The surface covered by the binder is rich in tyrosines and leucines, displayed on helices and their adjoining loops, with acidic side chains among them. It belongs to an IrrE N-terminal-like domain-containing protein from Flavonifractor sp. An10, and the sequence here may be a single domain of that protein.

Target sequence: MQVVANIERRYLGIFDALVVKTDVLEEGTVATYEDATNRITIDIGHLEEDSPEEILNSVAHECYHAYQHVLVDLYLDSSEEYRSLQVFNTAREYLDEYSDYADGGSTEQEFMEYYFQTVEITARAYADDAVGEYFTRIDAYLAASDNEETE

Starting 70-residue minibinder: RNGFGFSEDERLSTQALTLLKMVEKRQAERIGDPAEVARLIEELRELIFDYDRTGTVDPERVEAVKRRVL

Predicted starting complex, target first:
Amino acid sequence: MQVVANIERRYLGIFDALVVKTDVLEEGTVATYEDATNRITIDIGHLEEDSPEEILNSVAHECYHAYQHVLVDLYLDSSEEYRSLQVFNTAREYLDEYSDYADGGSTEQEFMEYYFQTVEITARAYADDAVGEYFTRIDAYLAASDNEETE
Amino acid sequence: RNGFGFSEDERLSTQALTLLKMVEKRQAERIGDPAEVARLIEELRELIFDYDRTGTVDPERVEAVKRRVL
């Protein structure tokens, strides 16, 4: 888990350390990102019961939330000269959602409101792409190991 | 070719902005060589505004400046 967080942090340009820890989380919660401490928490039950693919997806998902907060912070700390930059269109969208964040609930409507927030859509898409690349690289390595021919 | 689902150019522009904030803090705190700090700020601003105009960022330029900052 920490190796993946280090890979994703460096790729995303997050210079502060991004520490992964395990703890008991609320039922139905497999992972969290805490921006005040720059920490990822993975639920012990998730780690024990779920596949390596699902666990790495959760780590990469929380790494992208760390990136979203970096971009929002850059926007909030920028002078007016920079605030019209094209890159900050995305930052404003994240900021608006985080200021009125839907954390889900017990109803289907509450879950759908949580699930279709842009900050969650983009984190899922990022994590899916990241994990897909990990396994593509593993498969390519194994294929190269099985095929000793030089081309 | 090894891209994830979001823009590589956005990622690189965000890195350039982060580096700019770091170097601006050094300038305010009078850390390092003032002439080099001023040059780094100018180069990072060029990268950021070039992205805003063109929609693309040269990864090699970002890496070169990153190495000088870090």

All structures were modeled, and the effects on binding are estimates that no experiment has tested. Each round was compared with the parent sequence, meaning the best design up to that point.

Round 1 made Ile48Val in the binder's second helix, where isoleucine rested against the target's Leu85. Predicted affinity was essentially unchanged, and the mutation was not kept. Valine still reached Leu85, so the extra carbon of isoleucine seemed to add little.

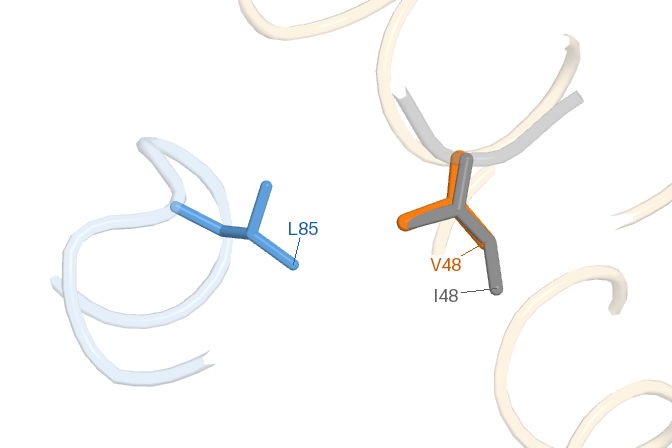
Ile48Val beside target Leu85, with the old side chain in gray, the new one in orange and the target's residues in blue. Only one of the repeated predictions is pictured each time, with dashes for its possible hydrogen bonds; the text counts only contacts that most of the models share.

Round 2 tested Lys21Gln in the first helix. The lysine only grazed the target's Leu74, Asp77, Ser78 and Ser79. The mutant was predicted to bind more tightly and became the parent sequence. Glutamine lay against Leu74 and hydrogen-bonded to its backbone, suggesting that a shorter, neutral amide could settle where the flexible lysine had not.

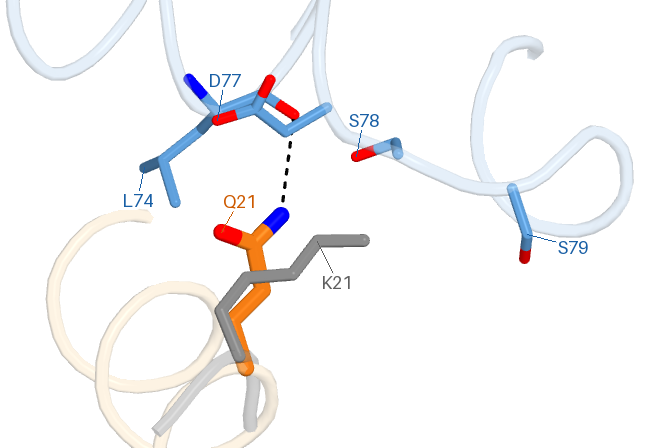
Lys21Gln with target Leu74, Asp77, Ser78 and Ser79.

In round 3, Glu24Gln neutralized a first-helix side chain that hydrogen-bonded to the target's Tyr82. Expected binding stayed about level, so Glu24 remained. Glutamine lost the bond and hardly met Tyr82, which implied that this contact was dispensable.

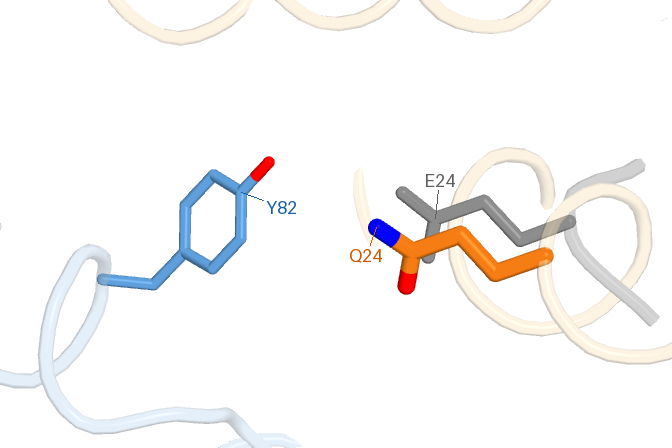
Glu24Gln next to target Tyr82.

Round 4 made the same exchange earlier in that helix, Glu10Gln, at a residue hydrogen-bonded to the target's Tyr67. Predicted affinity was higher, and the mutation was carried forward. Glutamine kept the Tyr67 bond while packing against the target's Val87 and bonding to its backbone. An amide can donate a hydrogen bond where a charged carboxylate only accepts, which probably helped. Binder Ser13 and Leu17 also came into contact with Val87.

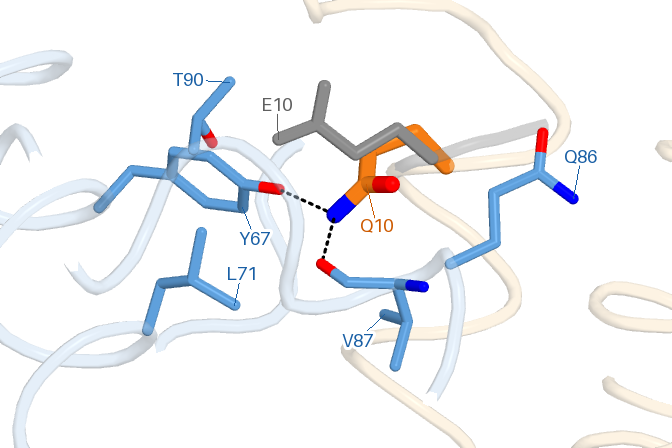
Glu10Gln among target Tyr67, Leu71, Gln86, Val87 and Thr90.

Round 5 introduced Arg11Ile in the first helix. Arginine lay against the target's Tyr11 and Leu12 and hydrogen-bonded to the Tyr11 backbone. The variant was expected to be a weaker binder and was dropped. Isoleucine kept the packing and reached target Tyr67, but the backbone bond disappeared, and binder Phe6 lost touch with target Tyr11 and Leu12. Disturbance of that neighbor may have contributed.

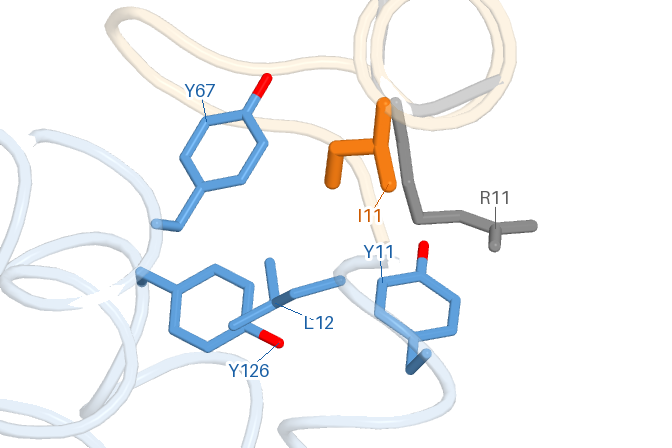
Arg11Ile with target Tyr11, Leu12, Tyr67 and Tyr126.

Thr14Val, in round 6, altered a first-helix threonine that both touched and hydrogen-bonded to the target's Tyr67. Predicted affinity barely moved, and the parent sequence stood. Valine, similar in shape but lacking the hydroxyl, kept the packing, so the hydrogen bond appeared to be worth little.

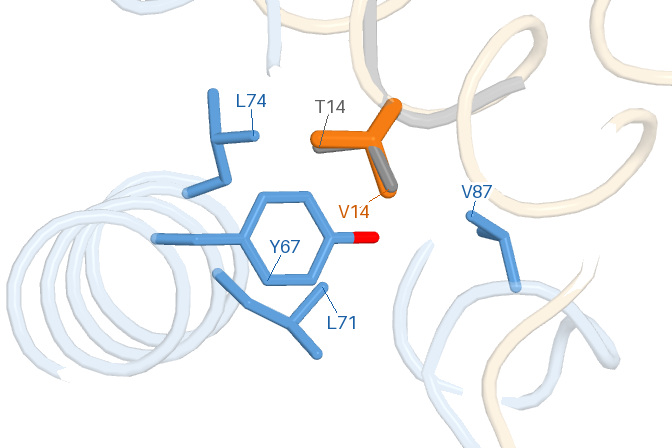
Thr14Val near target Tyr67, Leu71, Leu74 and Val87.

Round 7 tried Glu8Met near the start of the binder's first helix, where glutamate leaned on and hydrogen-bonded to the target's Tyr11. This design was predicted to bind more weakly and was set aside. Methionine found no lasting contact, and binder Arg1 lost its bond to target Tyr126. The glutamate may have helped position the binder's amino terminus.

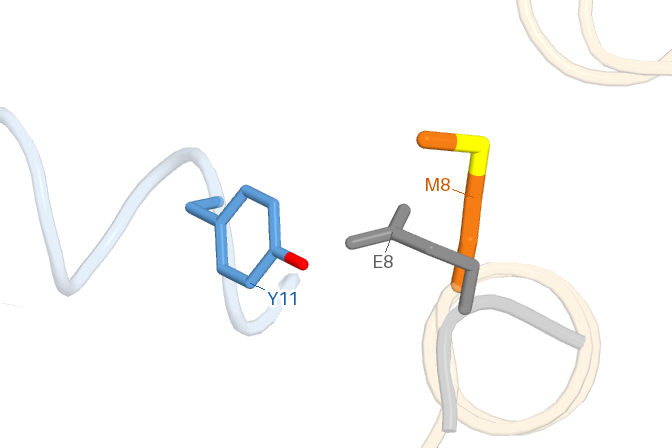
Binder mutation Glu8Met beside target Tyr11.

Round 8 changed that terminus with Arg1Tyr. The arginine formed salt bridges with the target's Glu8 and Glu133, hydrogen-bonded to Tyr126, and packed against Tyr11, Tyr126 and Ala130. Predicted affinity was much lower, and Arg1 stayed. Tyrosine had no stable partner, and binder Glu8 came away from target Tyr11. A neutral ring evidently could not replace a long, positive side chain between acidic residues.

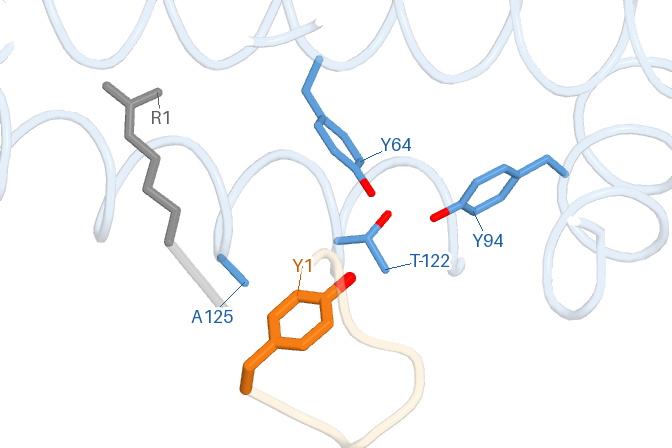
Arg1Tyr, with the old binder overlaid on the new pose, and target Tyr64, Tyr94, Thr122 and Ala125.

In round 9, Gln10Asn shortened the first-helix residue that linked the target's Tyr67 to the Val87 backbone. A weaker binder was expected, so glutamine was retained. Asparagine merely brushed target Tyr67, Gln86 and Val87. It carries the same amide but is one methylene shorter, and probably could not span the gap.

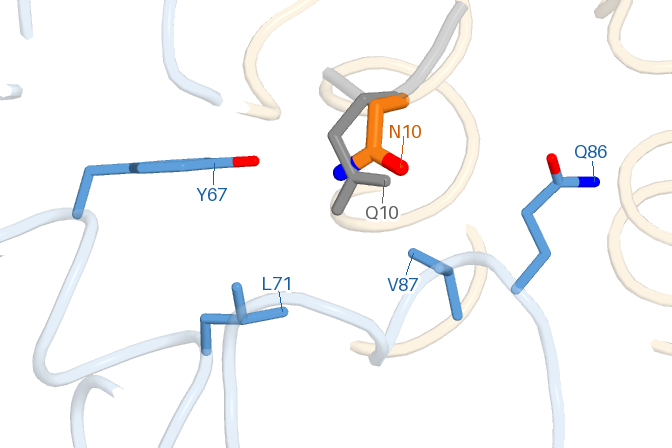
Gln10Asn with target Tyr67, Leu71, Gln86 and Val87.

Round 10 reversed a charge with Arg11Glu, replacing the arginine that packed against target Tyr11 and Leu12 and bonded to the Tyr11 backbone. The mutant was predicted to bind far more weakly and was discarded. Glutamate kept the packing but bonded to the backbone of target Gly13 instead, while binder Gln15 lost its own bond to the Tyr11 backbone. Negative charge may be poorly suited to a site lined with backbone carbonyls.

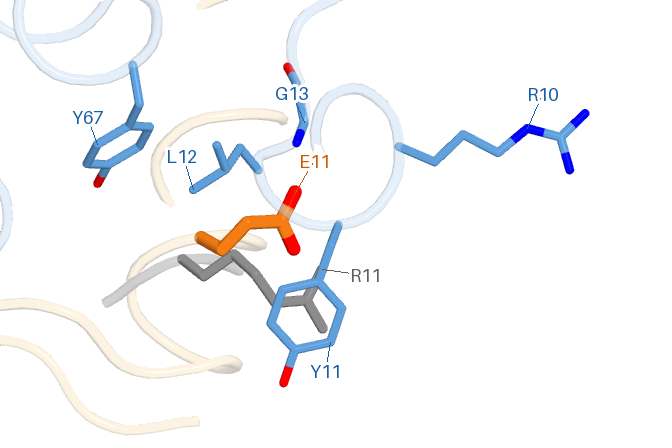
Arg11Glu among target Arg10, Tyr11, Leu12, Gly13 and Tyr67.

Round 11 combined Arg1Ile/Arg45Tyr. Binder Arg1 paired with the target's Glu8 and Glu133, while Arg45, in the second helix, made a salt bridge to target Glu81 and a hydrogen bond to Tyr82. Predicted affinity was far lower, and neither mutation was kept. Isoleucine lay against target Ala125 and Asp129, and the new tyrosine scarcely reached Tyr82. Losing the salt bridges was a likely cause, although the cost could not be divided between the mutations.

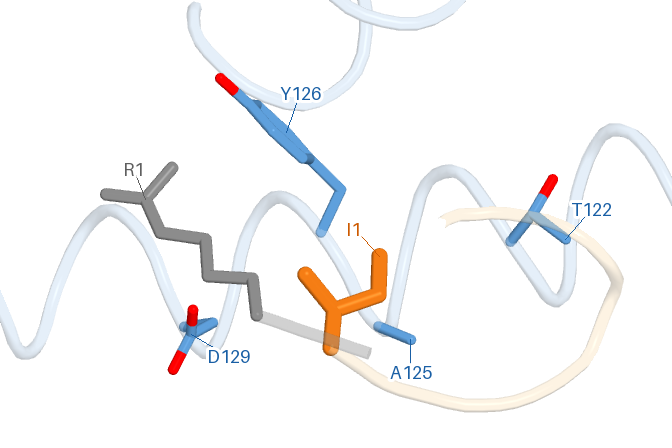
Arg1Ile, with the old binder overlaid on the new pose, and target Thr122, Ala125, Tyr126 and Asp129.

Round 12 placed Arg11His at the binder's contact with target Tyr11 and Leu12. The result was expected to be a much weaker binder and was not pursued. Histidine preserved the packing without the backbone bond. Binder Arg1 also lost its hold on target Tyr126, and binder Glu8 its bond to target Tyr11, so the penalty may have come partly from unsettling nearby contacts.

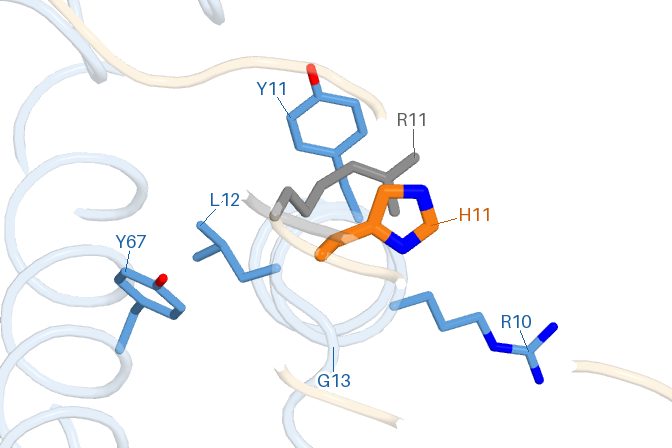
Arg11His with target Arg10, Tyr11, Leu12, Gly13 and Tyr67.

Asp52Ala, in round 13, trimmed a second-helix residue that packed against the target's Leu85 and hydrogen-bonded with Gln86, including its backbone. Predicted affinity fell sharply, and the aspartate stayed. Alanine made no such bonds and only skimmed Leu85. Contacts of binder Arg1 and Glu8 changed too, suggesting that Asp52 helped set the position of the whole binder.

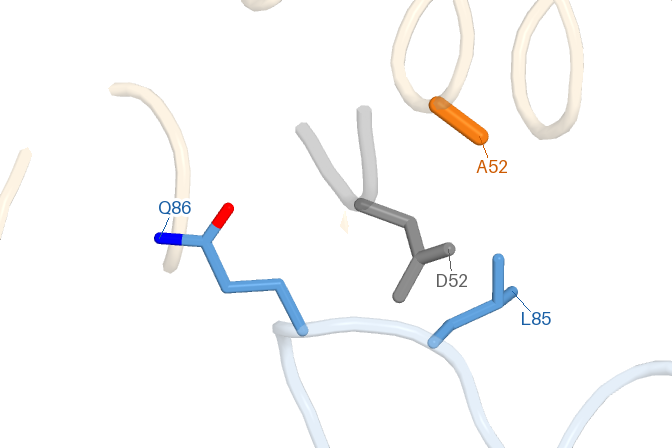
Asp52Ala beside target Leu85 and Gln86.

Round 14 paired Arg11Tyr/Leu17Tyr in the first helix. The arginine contacted target Tyr11 and Leu12, and the leucine sat against target Leu74, Val87 and Phe88. Expected binding was about the same, leaving the parent sequence in place. The tyrosine at binder position 11 additionally reached target Tyr64 and Tyr67, while the one at 17 traded Val87 for Ser78 and Tyr82. Binder Phe6 lost much of its packing, so gains and losses may have canceled.

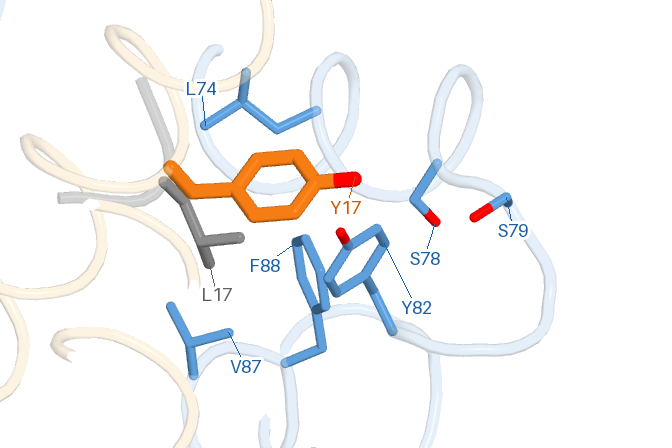
Leu17Tyr among target Leu74, Ser78, Ser79, Tyr82, Val87 and Phe88.

Round 15 made Phe6Pro in the loop before the first helix, where phenylalanine touched the target's Tyr11, Leu12, Tyr64, Tyr67 and Tyr126. The design was predicted to bind more tightly and became the parent sequence. Proline retained only Leu12, Tyr64 and Tyr67, but the backbone of binder Asn2 now bonded to target Asp129, and binder Arg11 gained a bond to the target's Tyr11 side chain. Proline restricts backbone motion and may have held the loop in a better-fitting shape.

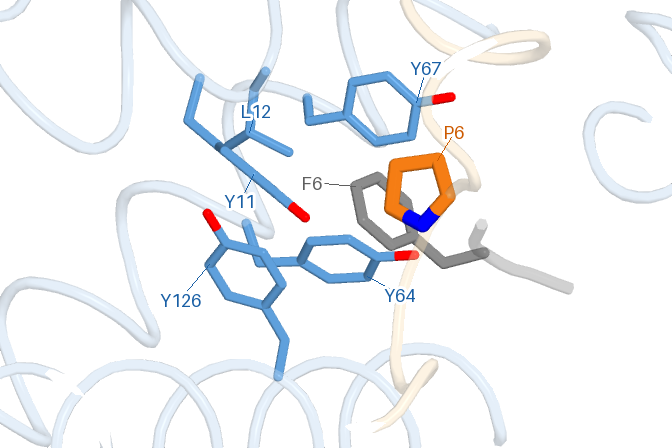
Phe6Pro with target Tyr11, Leu12, Tyr64, Tyr67 and Tyr126.

In round 16, Lys66Tyr replaced a third-helix lysine lying against the target's Phe15. Predicted affinity was much lower, and the lysine was retained. Tyrosine still touched Phe15, so the local contact did not explain the result. Farther away, binder Gln10 lost its bond to the target's Val87 backbone and Ser13 left that residue, hinting at a shifted pose.

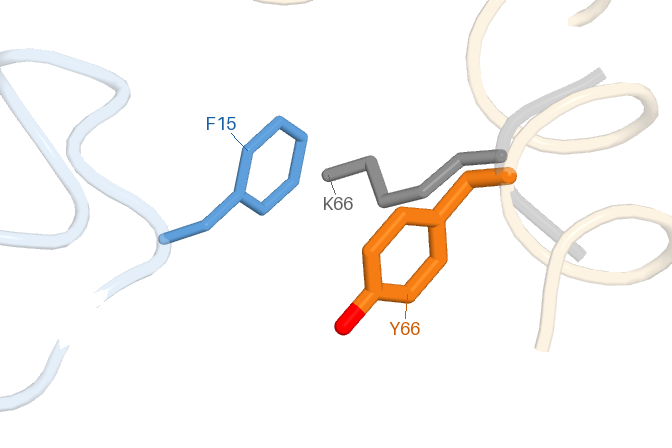
Lys66Tyr against target Phe15.

Round 17 tested Arg11Val, removing an arginine that now bonded to the backbone and side chain of target Tyr11 and packed against it and Leu12. Predicted affinity was about equal, and the mutation was not adopted. Valine touched only Leu12, while binder Gln15 gained a bond to the target's Gly13 backbone. Arginine's hydrogen bonds therefore seemed inessential, at least with Pro6 present; the contacts did not fully explain why valine was tolerated when isoleucine earlier was not.

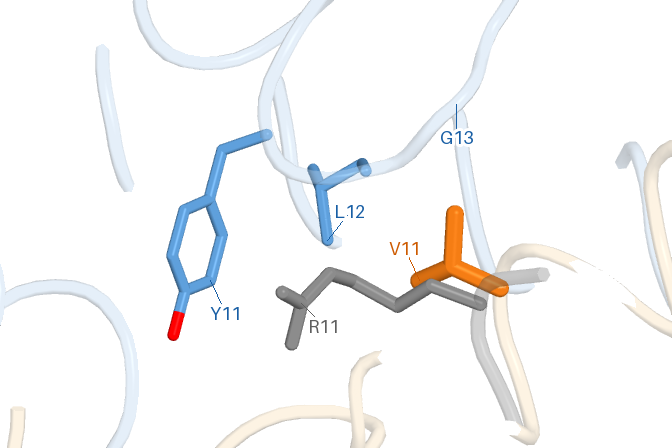
Arg11Val with target Tyr11, Leu12 and Gly13.

Round 18 enlarged a first-helix residue with Ser13Leu, where serine sat against the target's Val87. The variant was expected to be a far weaker binder and was rejected. Leucine still touched Val87, but binder Gln10 lost its backbone bond there, Leu17 lost its Val87 packing, and Tyr51 separated from target Gln86. The added bulk probably pushed this target loop and the binder apart.

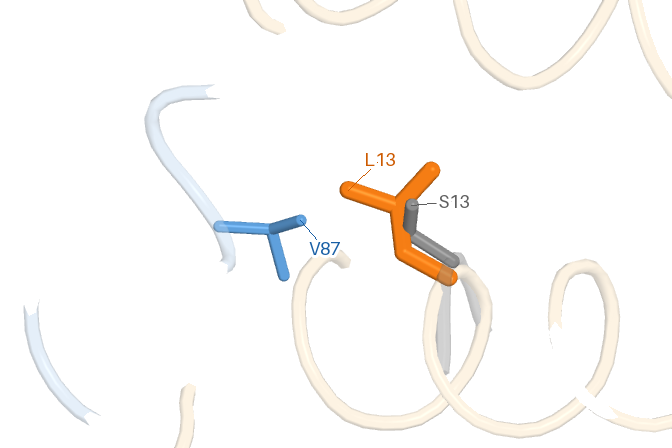
Ser13Leu beside target Val87.

Round 19 brought Phe4Met/Leu17Val. Phe4, in the binder's opening loop, rested on target Ala125 and Asp129, and Leu17 on target Leu74, Val87 and Phe88. The pair was predicted to bind more tightly, and both mutations were kept. Methionine preserved the packing and added a bond from its backbone to Asp129, while valine gave up Phe88. A more flexible side chain may have let the loop approach more closely, but neither mutation was tested alone.

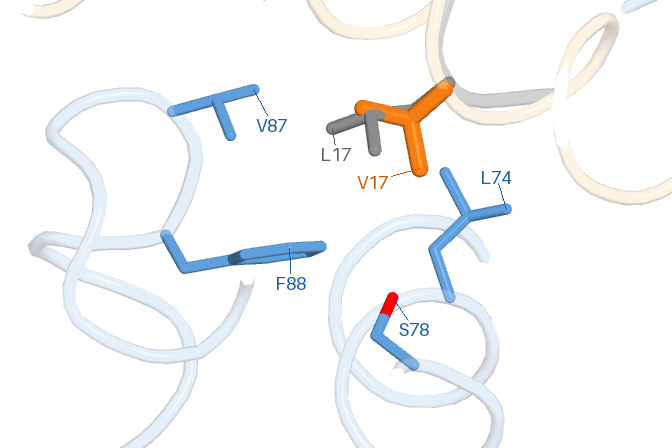
Leu17Val with target Leu74, Ser78, Val87 and Phe88.

The best design overall carried Phe4Met/Phe6Pro/Glu10Gln/Leu17Val/Lys21Gln. Its predicted affinity was much higher than that of the starting design, and its interface was modeled with confidence.

Final sequence: RNGMGPSEDQRLSTQAVTLLQMVEKRQAERIGDPAEVARLIEELRELIFDYDRTGTVDPERVEAVKRRVL

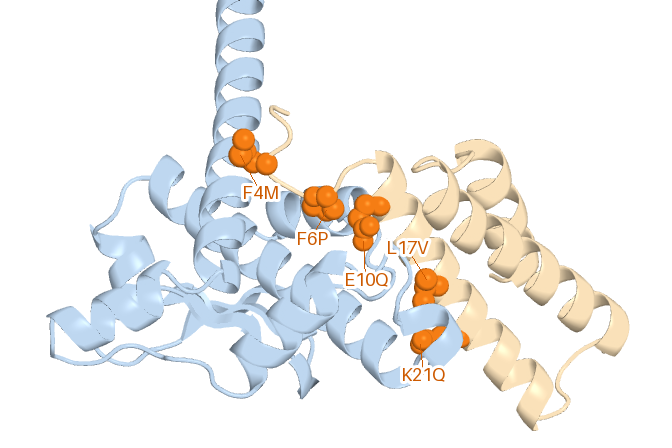
The final complex, with the target in pale blue, the binder in pale orange and side chains that differ from the start as orange spheres.

For this target, the predictions favored well-placed polar groups around compact packing. In the binder's opening loop, they favored arginine at position 1, reaching target Glu8 and Glu133, and proline at 6, against target Leu12, Tyr64 and Tyr67. Along the first helix, they favored glutamate at 8, glutamine at 10 to link target Tyr67 with Val87, a small serine at 13, and glutamine at 21 for the target's Leu74 backbone. Met4 and Val17 were supported only as a pair.

In the second helix, Asp52 appeared to anchor the binder at target Leu85 and Gln86, while Arg45 paired with target Glu81, although its contribution was never isolated. Binder Thr18, Leu19, Met22 and Lys66 covered target Phe15, and binder Leu20 and Phe49 packed against target Tyr82, but of these only Lys66 was varied. Positions 14, 24 and 48 tolerated conservative changes, and position 11 accepted arginine or, alongside Pro6, valine.

The predictions argued against removing the charge at binder position 1, placing methionine at 8, shortening the side chains at 10 or 52, adding bulk at 13, and using tyrosine at 66 or glutamate, histidine or isoleucine at 11. No single change to a larger hydrophobic or aromatic side chain raised predicted affinity.